# Shaping a minibinder for a Lactiplantibacillus bacteriocin immunity protein

This site on the bacteriocin immunity protein from Lactiplantibacillus posed a mixed chemical problem. Its helices presented nonpolar side chains among polar ones, while its strands offered backbone hydrogen bonds. A binder had to cover the oily surfaces without leaving polar groups buried and unpaired.

Target sequence: MKYSRDQLMQTISSETDKVWDNGAALALISFVKEEIESTGQPLSQSQTDALAKSLTYISKANTKNSLIATFNVFTTLGIFKAN

Starting minibinder, 66 residues: SSGLSIKQNLLAHIAFYEMLLEAGENGDEDDGDDALEISSETAIAIIRILKKALRDQLRAMRRANQ

A model of the two together, with the target as the first chain:
Amino acid sequence: MKYSRDQLMQTISSETDKVWDNGAALALISFVKEEIESTGQPLSQSQTDALAKSLTYISKANTKNSLIATFNVFTTLGIFKAN
Amino acid sequence: SSGLSIKQNLLAHIAFYEMLLEAGENGDEDDGDDALEISSETAIAIIRILKKALRDQLRAMRRANQ
Repeated sequence: MKYSRDQLMQTISSETDKVWDNGAALALISFVKEEIESTGQPLSQSQTDALAKSLTYISKANTKNSLIATFNVFTTLGIFKAN
Repeated sequence: SSGLSIKQNLLAHIAFYEMLLEAGENGDEDDGDDALEISSETAIAIIRILKKALRDQLRAMRRANQ
């Protein structure tokens, strides 16, 4: 099977979105919010929104980067062939 | 970090290689000069390894909730 780098990157991006946009990001946000609020003060809505944006961005970036890094290792080792 | 992040990464890796296999079966391959070649057998082996890792991760998360 042969794939362009554009096909690979588009697939990485779409599958990353699917695994985080299905409620998983909300579960992570809820967990972190509860941990912060257990220290004594509830977060405001604007603070909650900023937390939600940041955790979603970081989570997606981390997943995407792990896919890219693993793929590059397999290419470097010759498990995947570059033309 | 939480077990949730590890689980989601494993799901994304599995889904990525499953989508590559599906694209190859449908003839959606790109044969350009910068193309990367992945054998179907290699992709299947990677998916098998990732699914085992996912099962182990799910078991670890269940123990942590007891």

All structures and binding outcomes here were computational estimates, not measurements. Each step made substitutions in the binder and was compared with the parent sequence, meaning the best design up to that point.

## 1. Phe16Leu/Ile38Ser

Phe16Leu/Ile38Ser was a far poorer predicted binder. In the parent, Phe16 on the first helix nestled among target Leu8, Thr11, Ile12, Leu67 and Phe71, while Ile38 on the binder's strand met target Tyr3, Phe71 and Phe80. The variant could not be placed reliably, perhaps because both substitutions removed nonpolar bulk.

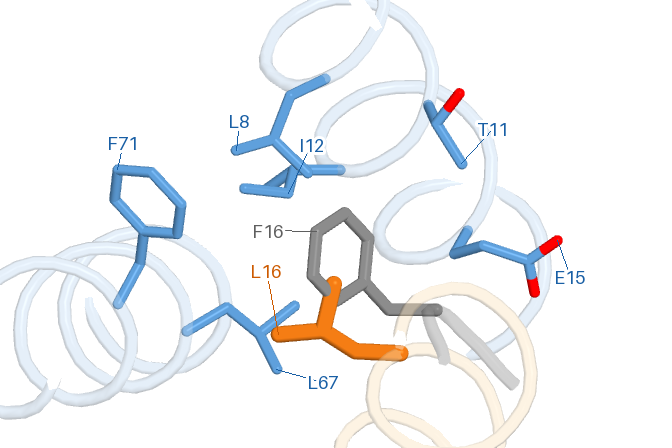
Phe16Leu is shown with the old side chain in gray, the new in orange, and target residues including Leu8 and Phe71 in blue. The close-ups each come from a single predicted structure, whose polar contacts are dashed; the text follows the consensus of the predictions, so the two can differ.

## 2. Leu36Ile

Leu36Ile gave a far better predicted binder and became the parent sequence. This strand position kept its backbone hydrogen bond to target Tyr3 and its contacts with Leu8 and Phe71, but lost those with Arg5 and Ala82. Elsewhere, binder Met19 reached target Thr11, and binder Glu29 bonded to the backbone of target Lys2. Isoleucine branches close to the backbone and favors extended conformations, so it may have steadied the strand.

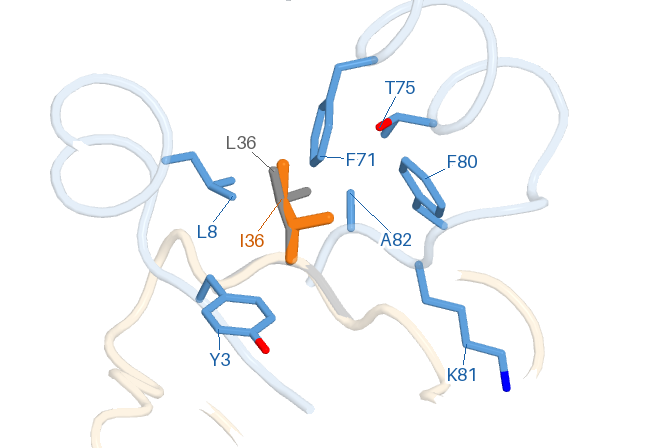
Leu36Ile is drawn with target Tyr3, Leu8, Phe71 and Ala82.

## 3. Phe16Asp/Asp30Pro

With Phe16Asp/Asp30Pro, the design became a much poorer predicted binder, lacking a dependable bound structure. Aspartate brought charge to a position that had faced a largely nonpolar pocket. Loop residue Asp30 had made backbone hydrogen bonds with target Lys2 and Ser4, which proline, having no amide hydrogen, might have disrupted.

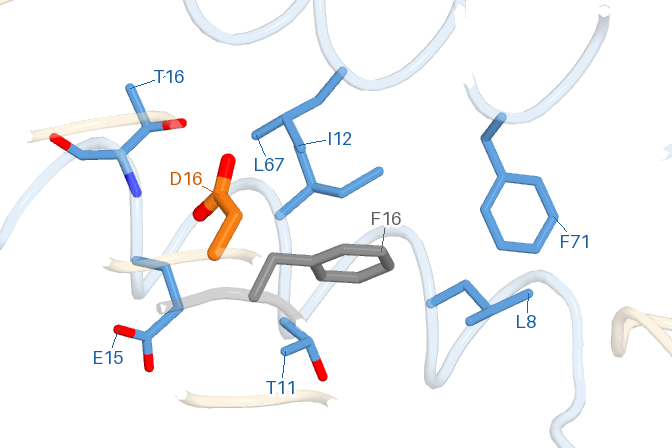
Phe16Asp is overlaid on the parent's pose, near target Leu8, Ile12 and Leu67.

## 4. Met19Asn

Met19Asn made an essentially equivalent predicted binder and was not kept. Methionine on the first helix had rested against target Thr11 and Glu15. Asparagine still touched the former and hydrogen-bonded to the latter, apparently an even exchange.

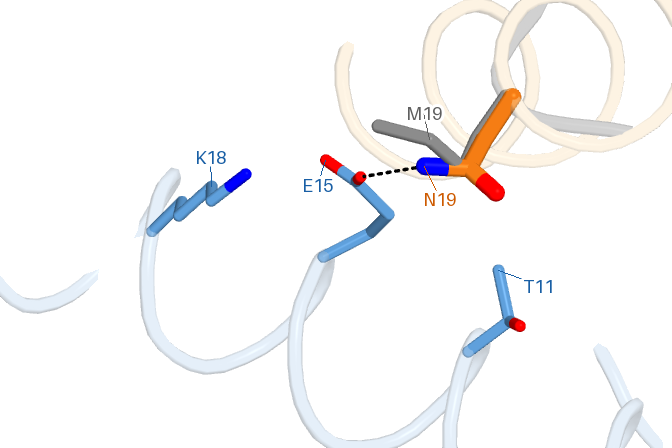
Met19Asn appears beside target Thr11, Glu15 and Lys18.

## 5. Tyr17Val/Met19Lys/Gly24Leu

Tyr17Val/Met19Lys/Gly24Leu was a much poorer predicted binder. Binder Tyr17 had leaned on target Phe80, Met19 on target Thr11 and Glu15, and Gly24 had grazed target Met1 and Tyr3. Losing the ring or crowding the glycine's space could have mattered, but no trustworthy complex emerged to distinguish the causes.

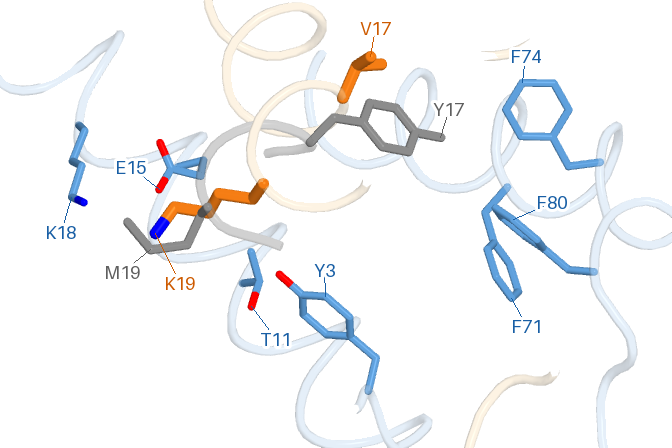
Met19Lys and Tyr17Val are shown with target Thr11, Glu15 and Phe80.

## 6. Glu37Asp

Glu37Asp left predicted binding about level, so the parent sequence stayed. The shorter strand residue preserved contact with target Lys2 and backbone pairing with target Lys81. It added a hydrogen bond to the backbone of target Met1, without evident benefit.

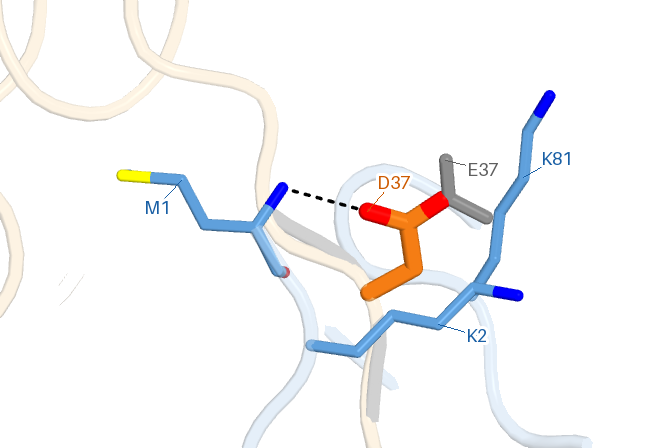
Glu37Asp is drawn alongside target Met1, Lys2 and Lys81.

## 7. Gln8Ile/Leu20Pro/Ile38Leu

Gln8Ile/Leu20Pro/Ile38Leu produced a far poorer predicted binder whose placement was uncertain. Isoleucine could not reproduce binder Gln8's hydrogen bond to the backbone of target Val19. Proline may have distorted the helix where Leu20 met target Tyr3 and Leu8, while Ile38Leu reshaped a side chain that had faced target Phe71 and Phe80.

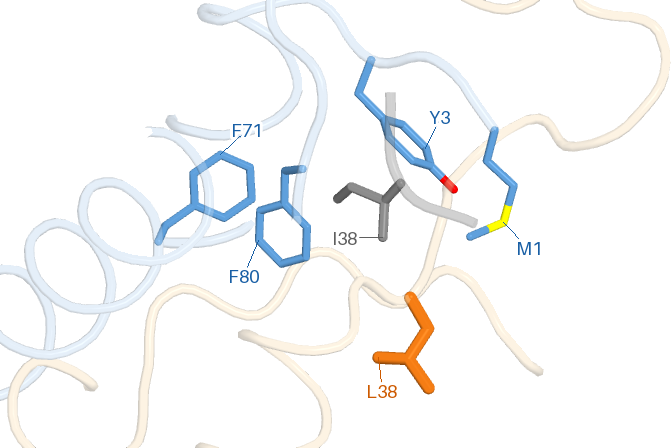
Ile38Leu is superimposed on the parent's pose, with target Tyr3, Phe71 and Phe80.

## 8. Leu11Lys/Ala15Ser/Asn65Ala

Leu11Lys/Ala15Ser/Asn65Ala was a comparable predicted binder and was not carried forward. On the first helix, Lys11 made fuller contact with target Val19, and Ser15 added a hydrogen bond to target Glu15. Position 65, on the second helix, had no persistent target contact either way.

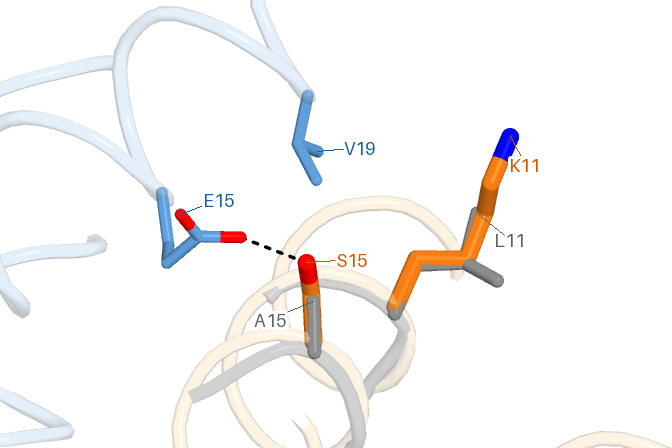
Ala15Ser and Leu11Lys appear with target Glu15 and Val19.

## 9. Ile38Leu/Ile46Arg

Ile38Leu/Ile46Arg yielded a much poorer predicted binder, which shifted on the target. Leu38 still touched target Phe80 but lost Tyr3, Phe71 and the backbone pairing with Met1. On the second helix, Ile46 had covered target Phe74 and Phe80, whereas arginine found no lasting partner. Both substitutions plausibly fitted this aromatic patch less well.

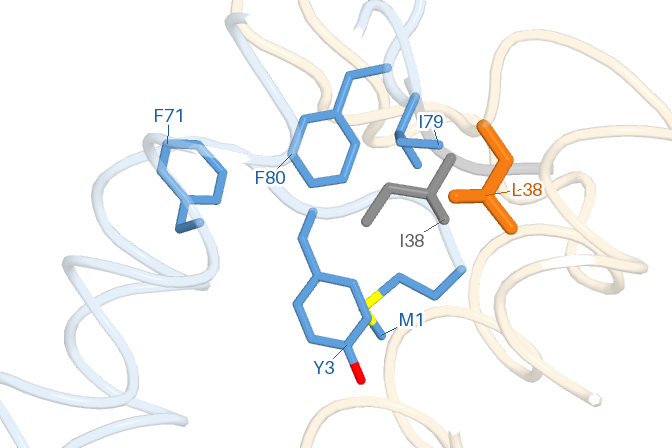
Ile38Leu is shown near target Met1, Tyr3, Phe71 and Phe80.

## 10. Tyr17Phe/Leu20Tyr

The Tyr17Phe/Leu20Tyr variant was a far poorer predicted binder, with no convincing bound arrangement. Position 17, previously against target Phe80, lost only a hydroxyl. Position 20 gained a bulky ring where leucine had fitted against target Tyr3 and Leu8, making crowding a possible, though untested, explanation.

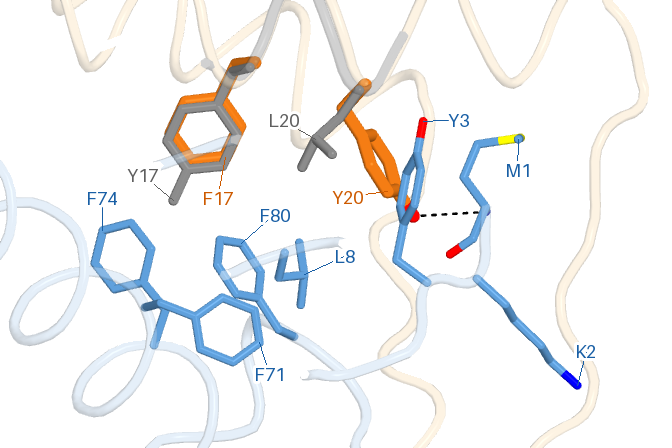
Leu20Tyr and Tyr17Phe are drawn with target Tyr3, Leu8 and Phe80.

## 11. Ser5Leu/Met19Ala

Ser5Leu/Met19Ala was a better predicted binder and became the parent sequence. Early in the first helix, Leu5 lay against target Trp20, which serine had only brushed. Ala19 kept contact with target Glu15 but lost Thr11. Binder Asn9 gained a hydrogen bond to target Asn62, and binder Glu37 a contact with target Lys81. Covering the tryptophan may have helped, although neither substitution was tested alone.

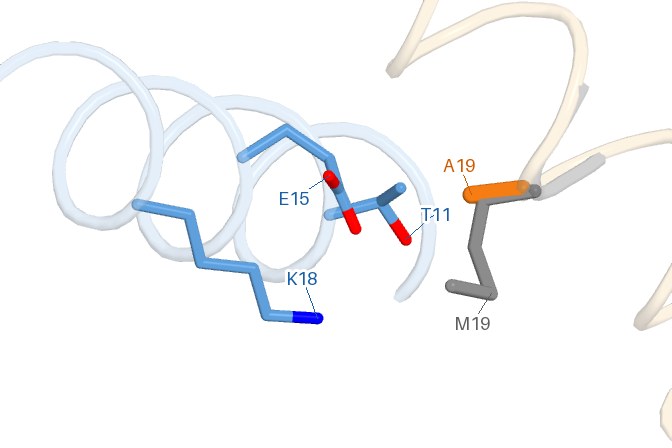
Met19Ala appears next to target Thr11, Glu15 and Lys18.

## 12. Phe16Ala/Asp28Glu

Phe16Ala/Asp28Glu gave a poorer predicted binder. Within the pocket, Ala16 reached only target Leu67. In the loop, Glu28 hydrogen-bonded to target Gln7 through its side chain, where aspartate had used its backbone. Binder Tyr17 and Leu20 picked up contacts with target Phe71, perhaps partly compensating for the missing ring.

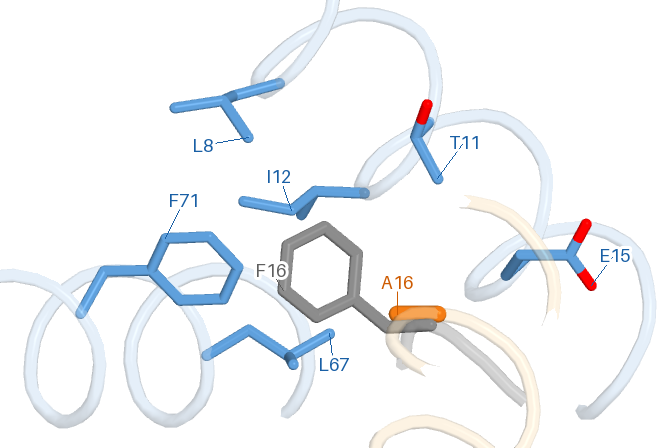
Phe16Ala is shown among target Leu8, Ile12, Leu67 and Phe71.

## 13. Leu4Lys/Leu5Ser/Ala19Tyr

Leu4Lys/Leu5Ser/Ala19Tyr made a much poorer predicted binder. Position 4 lost target Leu28, position 5 merely skimmed target Trp20, and binder Asn9 lost its bond to target Asn62. Tyr19 touched target Thr11 instead of Glu15. The helix's first turns had probably lost a nonpolar anchor, though the tyrosine may also have contributed.

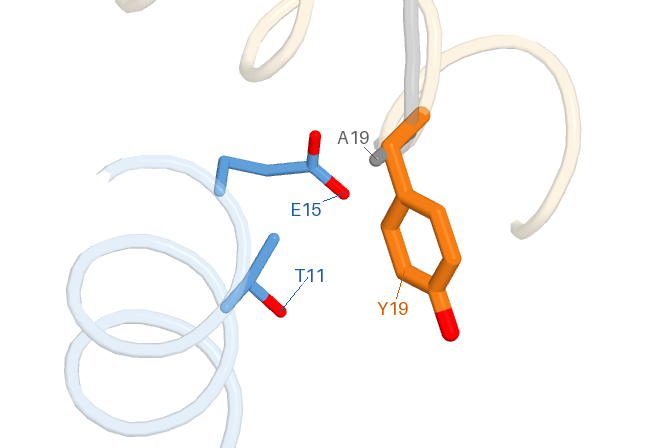
Ala19Tyr is drawn beside target Thr11 and Glu15.

## 14. Phe16Glu/Glu29Tyr

Phe16Glu/Glu29Tyr was a far poorer predicted binder and could not be positioned with confidence. As in step 3, a carboxylate replaced the pocket-filling ring, and burying it would likely be costly. Replacing loop residue Glu29, which had touched target Met1, was another possible cause.

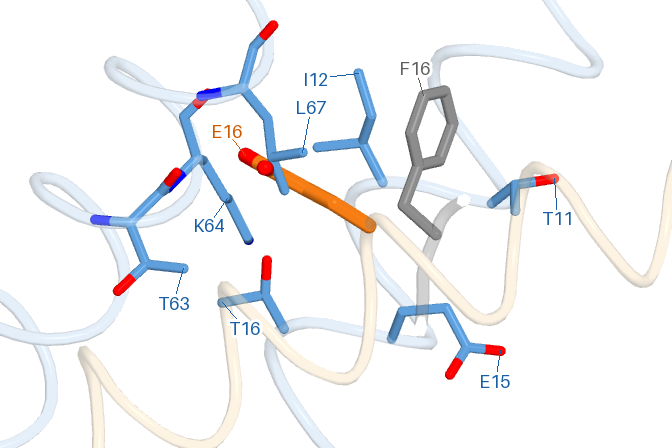
Phe16Glu is laid over the parent's pose, near target Ile12, Glu15 and Leu67.

## 15. Ala15Ser/Asp30Ser/Gly32Ala

Ala15Ser/Asp30Ser/Gly32Ala, a better predicted binder, became the parent sequence. Ser15 hydrogen-bonded to target Glu15. In the loop, Ser30 kept its backbone pairing with target Lys2 and added contact with target Tyr3, while Ala32 remained peripheral. Binder Gly24 gained a backbone bond to target Tyr3 and binder Asp34 reached target Arg5, although some other contacts disappeared. Since step 8 had included Ala15Ser without gain, the loop substitutions may have mattered more.

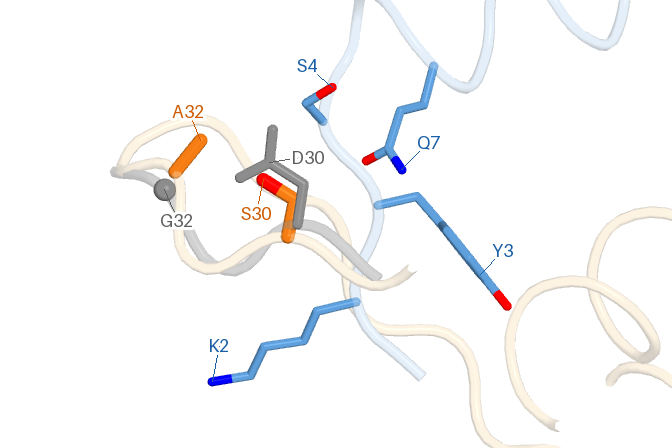
Asp30Ser and Gly32Ala appear with target Lys2, Tyr3, Ser4 and Gln7.

## 16. Asp34Glu/Ser39Leu

Asp34Glu/Ser39Leu resulted in a much poorer predicted binder. Leu39, just beyond the strand, reached target Phe80, whereas serine had grazed target Met1. However, Glu34 lost target Arg5, and binder Asp28 and Glu29 lost their links to target Gln7, Met1 and Lys2. Loosening the loop apparently outweighed the new nonpolar contact.

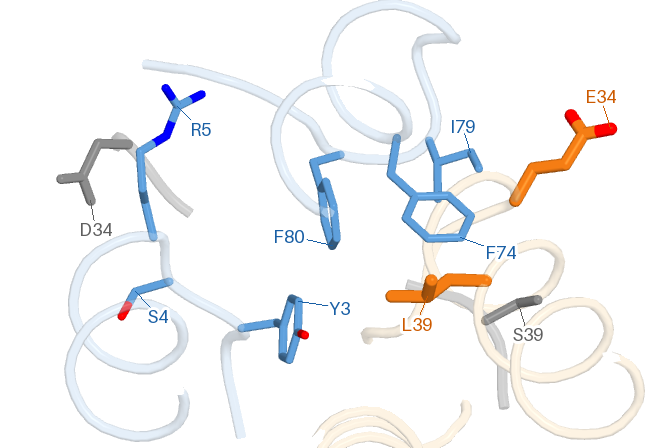
Ser39Leu and Asp34Glu are shown with target Arg5, Phe74 and Phe80.

## 17. Ile38Ala

Ile38Ala alone made a far poorer predicted binder, with no reliable complex. Isoleucine had paired its backbone with target Met1 while its side chain met target Phe71 and Phe80. A methyl group was probably too small to secure the strand against those rings.

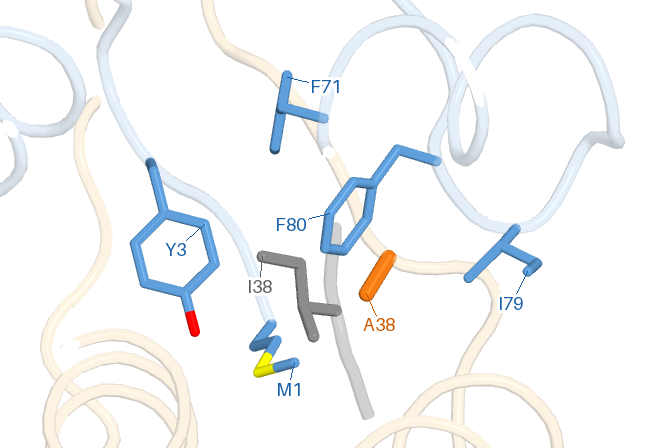
Ile38Ala is drawn near target Met1, Phe71 and Phe80.

## The best design and what the predictions favored

The best design came from step 15, carried Ser5Leu/Ala15Ser/Met19Ala/Asp30Ser/Gly32Ala/Leu36Ile, and was a far better predicted binder than the start, with a confidently modelled interface.

Final sequence: SSGLLIKQNLLAHISFYEALLEAGENGDESDADDAIEISSETAIAIIRILKKALRDQLRAMRRANQ

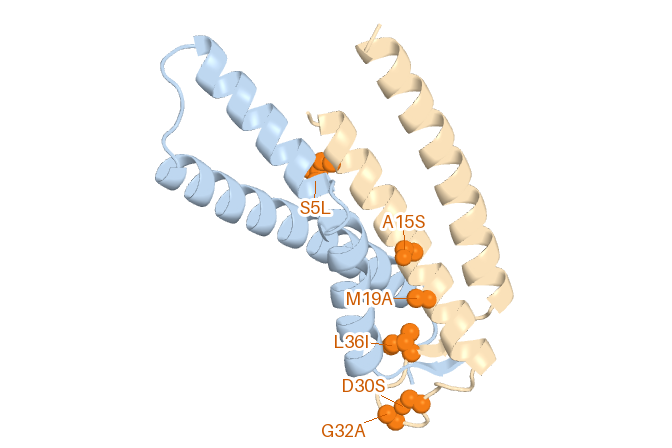
The final complex is shown with the target pale blue, the binder pale orange, and side chains that differ from the start as orange spheres.

The predictions favored a binder strand paired with the backbone at both ends of the target chain, with isoleucines at 36 and 38 against target Phe71 and its neighbors. Single substitutions supported both choices.

Combined substitutions suggested further preferences: phenylalanine at binder position 16 for the nonpolar pocket, leucines at 4 and 5 for target Leu28 and Trp20, leucine at 20 for target Tyr3 and Leu8, and isoleucine at 46 for target Phe74 and Phe80. Binder positions 15, 19 and 37 tolerated small polar side chains, although extra hydrogen bonds did not ensure improvement.

The predictions disfavored variants that shrank or charged the nonpolar anchors, put proline or a bulky ring at position 20, or loosened the binder loop from the target's first residues.